Side-chain substitutions in an antibody Fv against SixA

The target is the phosphohistidine phosphatase SixA: MRRLMLLRHAKTETDAPSGRDQDRRLDDRGHKDAARMGDWIATHPPFPDTVLVSHAARARQTWDIAWEAMKDRVPPPQVEILPELYGADPAVILDTIRTATAPADPKQLLLVGHNPGMHEVALMLIGGGDPDGAKALGHNLPTAGLAIFDFDVKDWDDVAYRRGKLVLFVSPKLLR

The starting binder is an antibody Fv: VH: EVQLVQSGPELKKPGASVKVSCKASGYDFLVYHMNWVRQAPGQGLEWMGWILTVIGRPTYADDFKGRFVFSLDTSVSTAYLQISSLKAEDTAVYYCERDSNGDNWGQGTLVTVSS VL: DIQVTQSPSSLSASVGDRVTITCITSTDVKNGYNWYQQKPGKVPKLLISGAKTLQPGVPSRFSGSGSGTDFTLTISSLQPEDVATYYCLQQSDNDDTFGQGTKVEIK

This is the structural model for those sequences.
Amino acid sequence: MRRLMLLRHAKTETDAPSGRDQDRRLDDRGHKDAARMGDWIATHPPFPDTVLVSHAARARQTWDIAWEAMKDRVPPPQVEILPELYGADPAVILDTIRTATAPADPKQLLLVGHNPGMHEVALMLIGGGDPDGAKALGHNLPTAGLAIFDFDVKDWDDVAYRRGKLVLFVSPKLLR
Amino acid sequence: EVQLVQSGPELKKPGASVKVSCKASGYDFLVYHMNWVRQAPGQGLEWMGWILTVIGRPTYADDFKGRFVFSLDTSVSTAYLQISSLKAEDTAVYYCERDSNGDNWGQGTLVTVSS
Amino acid sequence: DIQVTQSPSSLSASVGDRVTITCITSTDVKNGYNWYQQKPGKVPKLLISGAKTLQPGVPSRFSGSGSGTDFTLTISSLQPEDVATYYCLQQSDNDDTFGQGTKVEIK
Repeated sequence: MRRLMLLRHAKTETDAPSGRDQDRRLDDRGHKDAARMGDWIATHPPFPDTVLVSHAARARQTWDIAWEAMKDRVPPPQVEILPELYGADPAVILDTIRTATAPADPKQLLLVGHNPGMHEVALMLIGGGDPDGAKALGHNLPTAGLAIFDFDVKDWDDVAYRRGKLVLFVSPKLLR
Repeated sequence: EVQLVQSGPELKKPGASVKVSCKASGYDFLVYHMNWVRQAPGQGLEWMGWILTVIGRPTYADDFKGRFVFSLDTSVSTAYLQISSLKAEDTAVYYCERDSNGDNWGQGTLVTVSS
Repeated sequence: DIQVTQSPSSLSASVGDRVTITCITSTDVKNGYNWYQQKPGKVPKLLISGAKTLQPGVPSRFSGSGSGTDFTLTISSLQPEDVATYYCLQQSDNDDTFGQGTKVEIK
């Protein structure tokens, strides 16, 4: 069995000093929400073995802040920054999941990325699980929202649409 | 117990429309997608496409883009197949099937299109 | 668009015979393969999912093998109740494809 965790980056400022979208940073609420989601992950095992993060500043910050909240309670995962996750379409996200072999085939994989691709993939992966979570995810995958899927597969390359058991959907708003 | 109960057989003339219903029970309708499958008399199974039940978004196989429309009414856990501008070659049994590792088919709806 | 070629289109065998049905896809579909049985006048029944996983209540004489582009359904000892048409289905992505079907009969 493999566990997939899909985390949308936390809330951002509207602009970056550089003028480039990829350089937009988290706002104050985004910092708080990223820390809250890190704390949530640290209190709900199993923990990520591998974390794949978009190279956008907002995604890297989301992971860095979440990890600061986790690091004293959770074994460190292998973390990779992937440019291809920046604004990725669903097909690219699914391919990234299917080729996740580091370190030595992780059992719990966390992706930190962007909508609309993350939301679309999450919806298309649903194939059982929590109906309340599915309904909430149907409305939106909000900033710092986390969707968790279990797949009854031996390898990540066997992950497919319509085959993920939605275990849980959680967001900073739902946690307040 | 999971059940998919389809509407009864239809006899139509070319150019008419038909709407086949598939009422689901015994499971959480929103967490499983719905496939539609066609079988013309004496022929094999054809996958027509699926509908993402959580948001009601269809995906159609290439041969079924155009005159075939999937829809839902989630308040009554029912999926629909509508076929417009019916042709004689649309004569077939139409199945709904819950998309999963399970084995849940509707009983089929025979649509007959003849002059 | 993934093509699936199923063979043979029909076969006739005796009770107790080993029967093999093959599906070949135009591209690598990993283990995204199902096998279905359809008896005359009945709805299809799922036998094998994920190329190899036998469904609950399906007799152990049915087995699936293969991966990638070549997939096989085997009936180790054909029984009278196995008279049916068999279909493979690839489900590797958003777009599914059935094989053409194999009609199995008893001599």

We number residues sequentially along each chain, not by an antibody scheme. Every structure and outcome here is a model's prediction, and none has been tested at the bench.

The site combines helices and loops. The heavy chain covers the target's stretch from E120 to G138, including the glycine-rich loop around G128. The light chain meets the target's D157 to R163, where both chains place acidic residues against R162. Our starting design is the first running best.

Variant 1. The heavy-chain V54I, light-chain D96K variant is predicted to bind the target far worse. The model cannot place it reliably, so we have only the old contacts to go on. Heavy-chain V54 rests against target A134, and light-chain D96 forms a salt bridge with target R162. Lysine may repel that arginine, and isoleucine may crowd the alanine, but we cannot separate the two effects. We keep neither substitution.

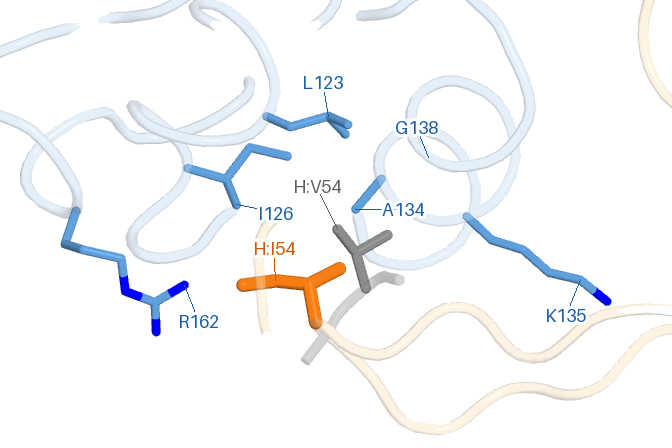
Heavy-chain V54I near target L123, A134 and K135, with the old side chain gray, the new one orange and target residues blue, as in all the close-ups. Here and below, any dashes link polar atoms that lie close in one sampled model; the text follows the consensus of the predictions, so the two can differ.

Variant 2. The light-chain N94V, D96L variant is a stronger predicted binder than the running best. In CDR-L3, valine lies against target Y161 as asparagine did, while leucine gives up the salt bridge and only grazes target R162. Hydrogen bonds appear elsewhere, from heavy-chain H33 to the target's L123 backbone and from light-chain S92 to target R98. A less polar loop may seat better here, though neither substitution can take sole credit. Both go forward in the new running best.

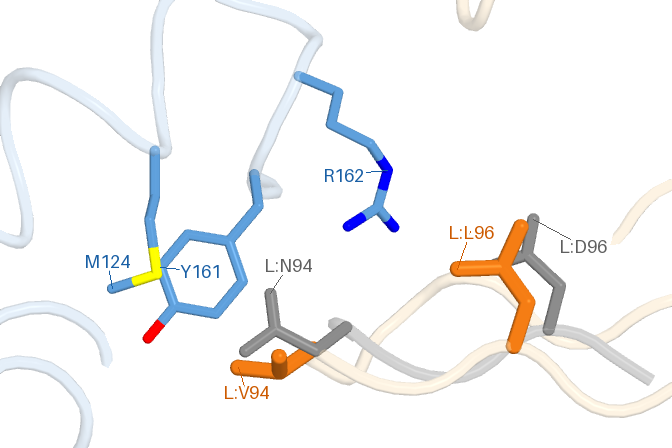
Light-chain N94V and D96L beside target M124, Y161 and R162.

Variant 3. With heavy-chain H33D and R57F, the binder is expected to engage the target far less readily. No dependable pose emerges. H33 in CDR-H1 normally hydrogen-bonds to the backbone of target L123 and I126, and R57 in CDR-H2 pairs with target E120. Aspartate is a poor stand-in for a hydrogen-bond donor, and phenylalanine cannot form a salt bridge, so either loss could matter. We discard both.

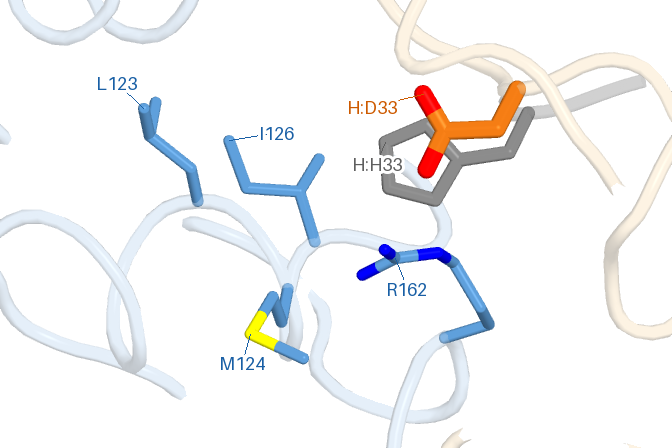
Heavy-chain H33D among target L123, M124, I126 and R162.

Variant 4. With heavy-chain R57N and light-chain N31D applied, predicted binding is reduced. Heavy-chain N57 loses the salt bridge to target E120 and finds no lasting partner. In CDR-L1, N31 had hydrogen-bonded to target D158, and aspartate now puts one negative charge beside another. Both changes look electrostatically unfavorable, although their shares are unknown. The running best stands.

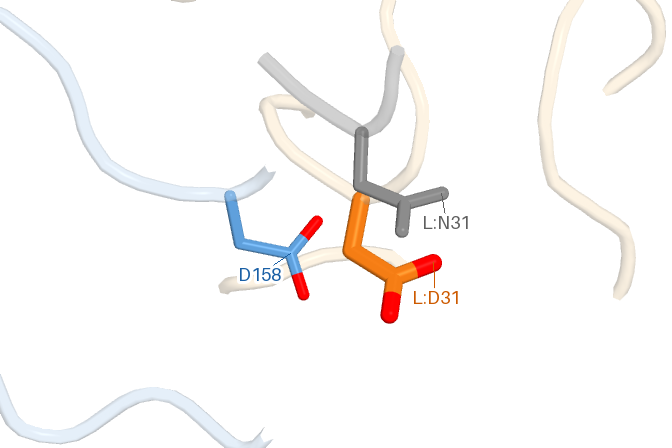
Light-chain N31D next to target D158.

Variant 5. The heavy-chain V54F, N101A variant is computed to bind the target far worse. Its placement is too uncertain to read new contacts. Phenylalanine may be too large for the spot valine occupies against target A134, while alanine removes the CDR-H3 side chain that hydrogen-bonds to target R163. Enlarging heavy-chain position 54 has again accompanied a large drop, but again with a second substitution present. Neither change is retained.

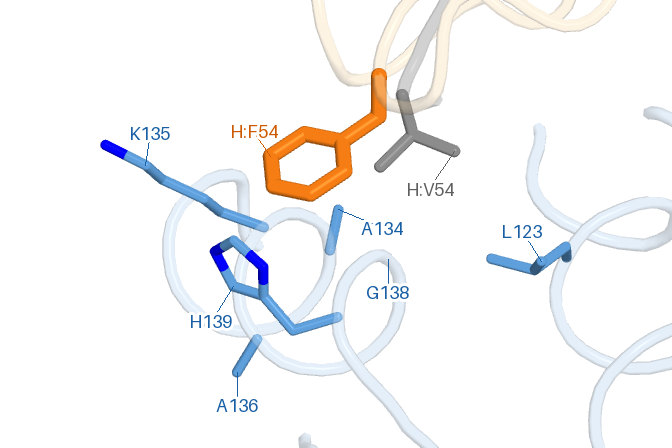
Heavy-chain V54F, laid onto the earlier design's pose, near target L123, A134, K135 and G138.

Variant 6. The heavy-chain V31K, Y32D variant is predicted to be a much weaker binder than the running best. Here too the model settles on no trustworthy arrangement. The original CDR-H1 residues cover target G127, G128 and P131, and heavy-chain V31 makes a backbone-to-backbone hydrogen bond with G128. Glycine and proline offer no charged partner, so burying lysine and aspartate there would plausibly cost hydration for little return. We leave both behind.

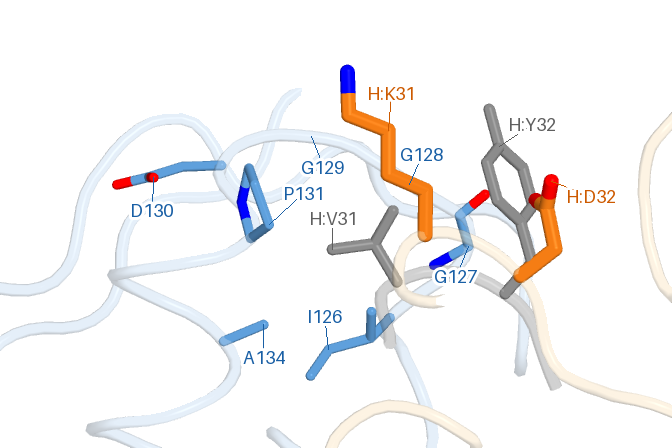
Heavy-chain V31K and Y32D over the target's I126 to P131 segment.

Variant 7. Carrying light-chain V94W, the binder takes to the target less readily in the model. Tryptophan keeps the contact with target Y161 and reaches target M124. However, heavy-chain W50 loses its own contact with M124, and the hydrogen bonds from heavy-chain H33 to target L123 and light-chain S92 to target R98 disappear. The large ring seems to gain its reach by unsettling the surrounding interface. Valine stays.

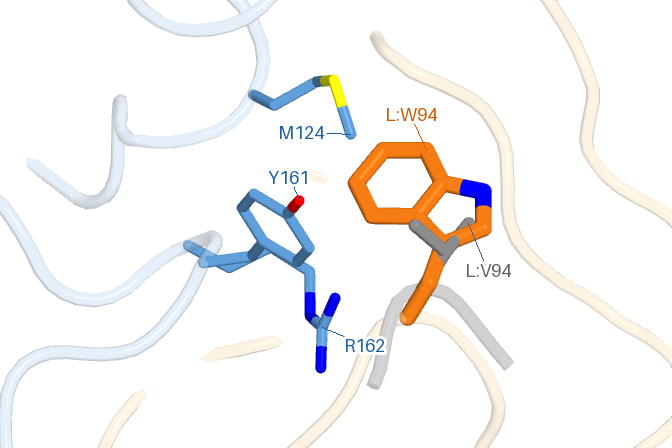
Light-chain V94W beside target M124, Y161 and R162.

Variant 8. With light-chain S92Y applied, binding is predicted to be enhanced. Serine hydrogen-bonds to target R98 through both backbone and side chain. Tyrosine keeps the backbone bond, lays its side chain against R98 and adds a hydrogen bond to the target's D157 backbone. Light-chain N31 also gains a backbone hydrogen bond with target D158. A ring tipped with a hydroxyl appears well suited to bridging these parts of the target. This becomes the running best.

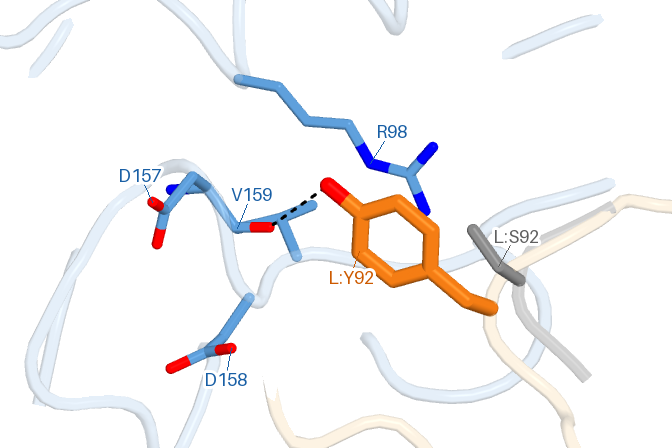
Light-chain S92Y among target R98, D157, D158 and V159.

Variant 9. The light-chain Y92L variant is expected to bind the target worse. Leucine still touches target R98, but the hydrogen bonds to R98 and D157 are gone. So are light-chain N31's backbone bond with target D158 and heavy-chain L30's contact with target K135. Taken with serine, this suggests that the position benefits from both bulk and hydrogen bonding. We keep tyrosine.

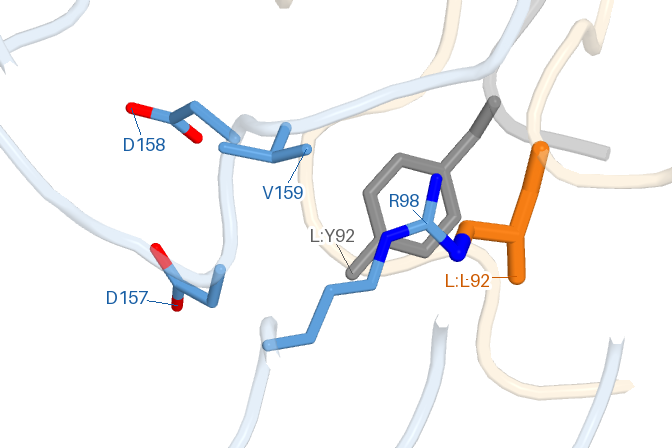
Light-chain Y92L near target R98, D157, D158 and V159.

Variant 10. The heavy-chain L30R variant is about level with the running best in predicted binding. Arginine leans on target K135 just as leucine does. We might expect repulsion, but both side chains are long and flexible, and their carbon stems could touch while the charges point apart. With no clear gain, leucine remains.

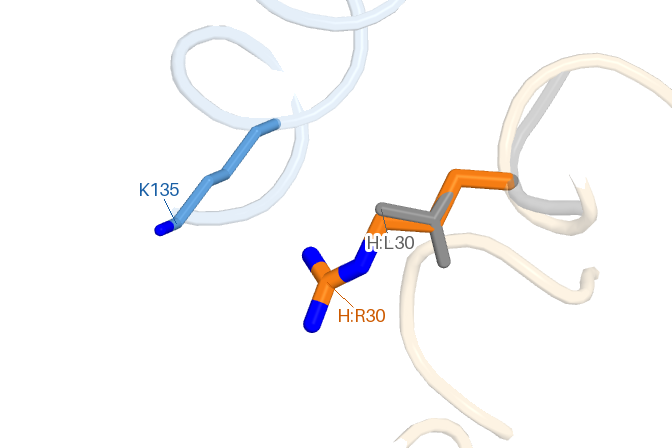
Heavy-chain L30R alongside target K135.

Variant 11. With light-chain K30S and N31R, the binder is modelled to engage the target much as before. Serine trades lysine's salt bridge with target D157 for hydrogen bonds to target D157 and D158. Arginine forms a salt bridge with D158, while the backbone hydrogen bond at light-chain position 31 is lost. Elsewhere, heavy-chain L52 meets target L123, and light-chain Y92 gains a hydrogen bond to D157. The gains and losses apparently balance, and we carry neither substitution forward.

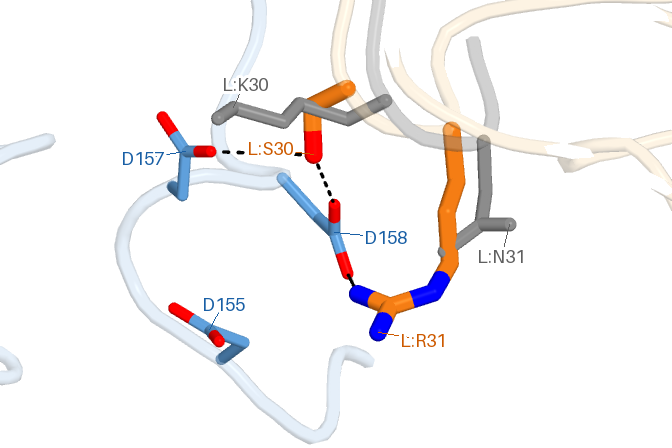
Light-chain K30S and N31R facing target D155, D157 and D158.

Variant 12. With light-chain N31Y applied, modelled binding is reduced. Asparagine sits close against target D158, with a backbone hydrogen bond, whereas tyrosine makes only glancing contact. The rigid ring probably cannot nestle beside this aspartate the way asparagine or a flexible arginine can. Asparagine stays.

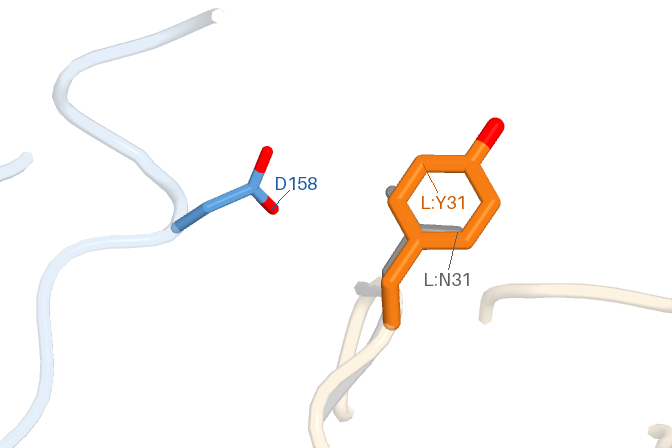
Light-chain N31Y next to target D158.

Variant 13. The heavy-chain D28T, light-chain Q91Y variant is predicted to bind the target better. Threonine touches target P131 as aspartate did, but without a charge. In CDR-L3, tyrosine gives up glutamine's hydrogen bond to target R163, settles against target A160 and R163, and gains a backbone hydrogen bond to target R162. The visible changes center on tyrosine, whose flat face suits an arginine, but threonine may contribute too. Both join the running best.

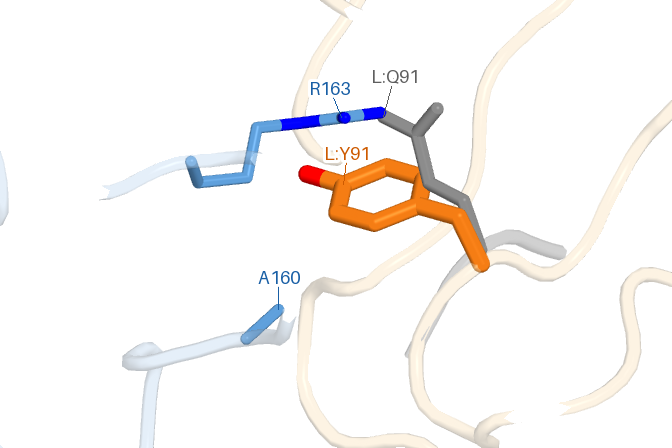
Light-chain Q91Y beside target A160 and R163.

Variant 14. The light-chain N31R, K52S variant is computed to be little different from the running best in binding. Arginine replaces asparagine's hydrogen bond to target D158 with a salt bridge. Light-chain position 52, in CDR-L2, has no persistent target contact as either lysine or serine. The salt bridge may simply be an even trade, and we adopt neither substitution.

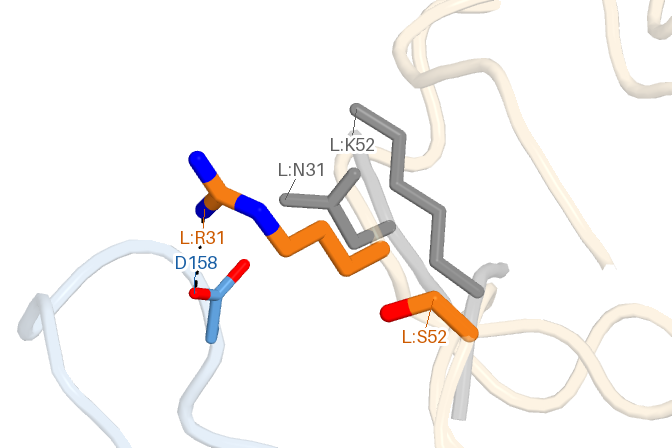
Light-chain N31R and K52S, with target D158 drawn.

The best design overall is variant 13, with heavy-chain D28T and light-chain Q91Y, S92Y, N94V and D96L. It is predicted to bind far better than the start, and the model is confident of its interface.

Its sequence is: VH: EVQLVQSGPELKKPGASVKVSCKASGYTFLVYHMNWVRQAPGQGLEWMGWILTVIGRPTYADDFKGRFVFSLDTSVSTAYLQISSLKAEDTAVYYCERDSNGDNWGQGTLVTVSS VL: DIQVTQSPSSLSASVGDRVTITCITSTDVKNGYNWYQQKPGKVPKLLISGAKTLQPGVPSRFSGSGSGTDFTLTISSLQPEDVATYYCLQYYDVDLTFGQGTKVEIK

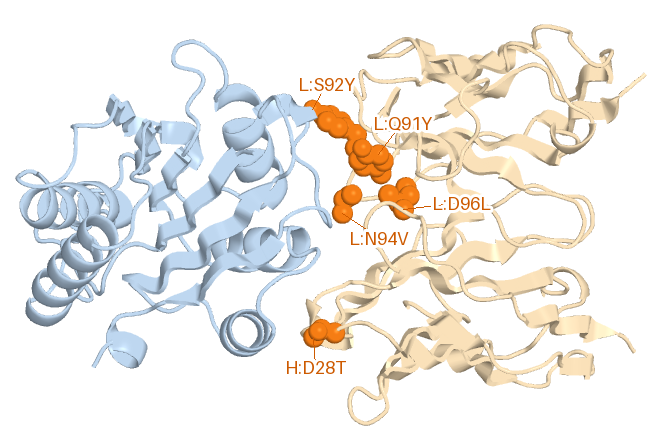
The whole final complex, with the target pale blue, the binder pale orange and side chains that differ from the start shown as orange spheres.

So what does this target want? In CDR-L3, the predictions favor tyrosine at light-chain position 92 to bridge target R98 and D157, and tyrosine at 91 against target A160 and R163. They favor modest hydrophobic residues at light-chain 94 and 96, beside target Y161 and R162. Only position 92 shows its benefit in isolation. Facing target D158, light-chain position 31 appears to suit asparagine or arginine.

On the heavy chain, they favor an uncharged surface of T28, V31 and Y32 over the target's glycine loop and P131, H33 bonding to the target backbone, and a small V54 against target A134. Heavy-chain R57 pairs with target E120, and heavy-chain D99, never varied, pairs with target R162 and R163.

The predictions argue against tryptophan at light-chain 94, leucine at 92 and tyrosine at 31. Less certainly, because the evidence comes from paired substitutions, they discourage extra bulk at heavy-chain 54, charges over the glycine loop, removal of heavy-chain H33, R57 or N101, and like charges facing target D158 or R162.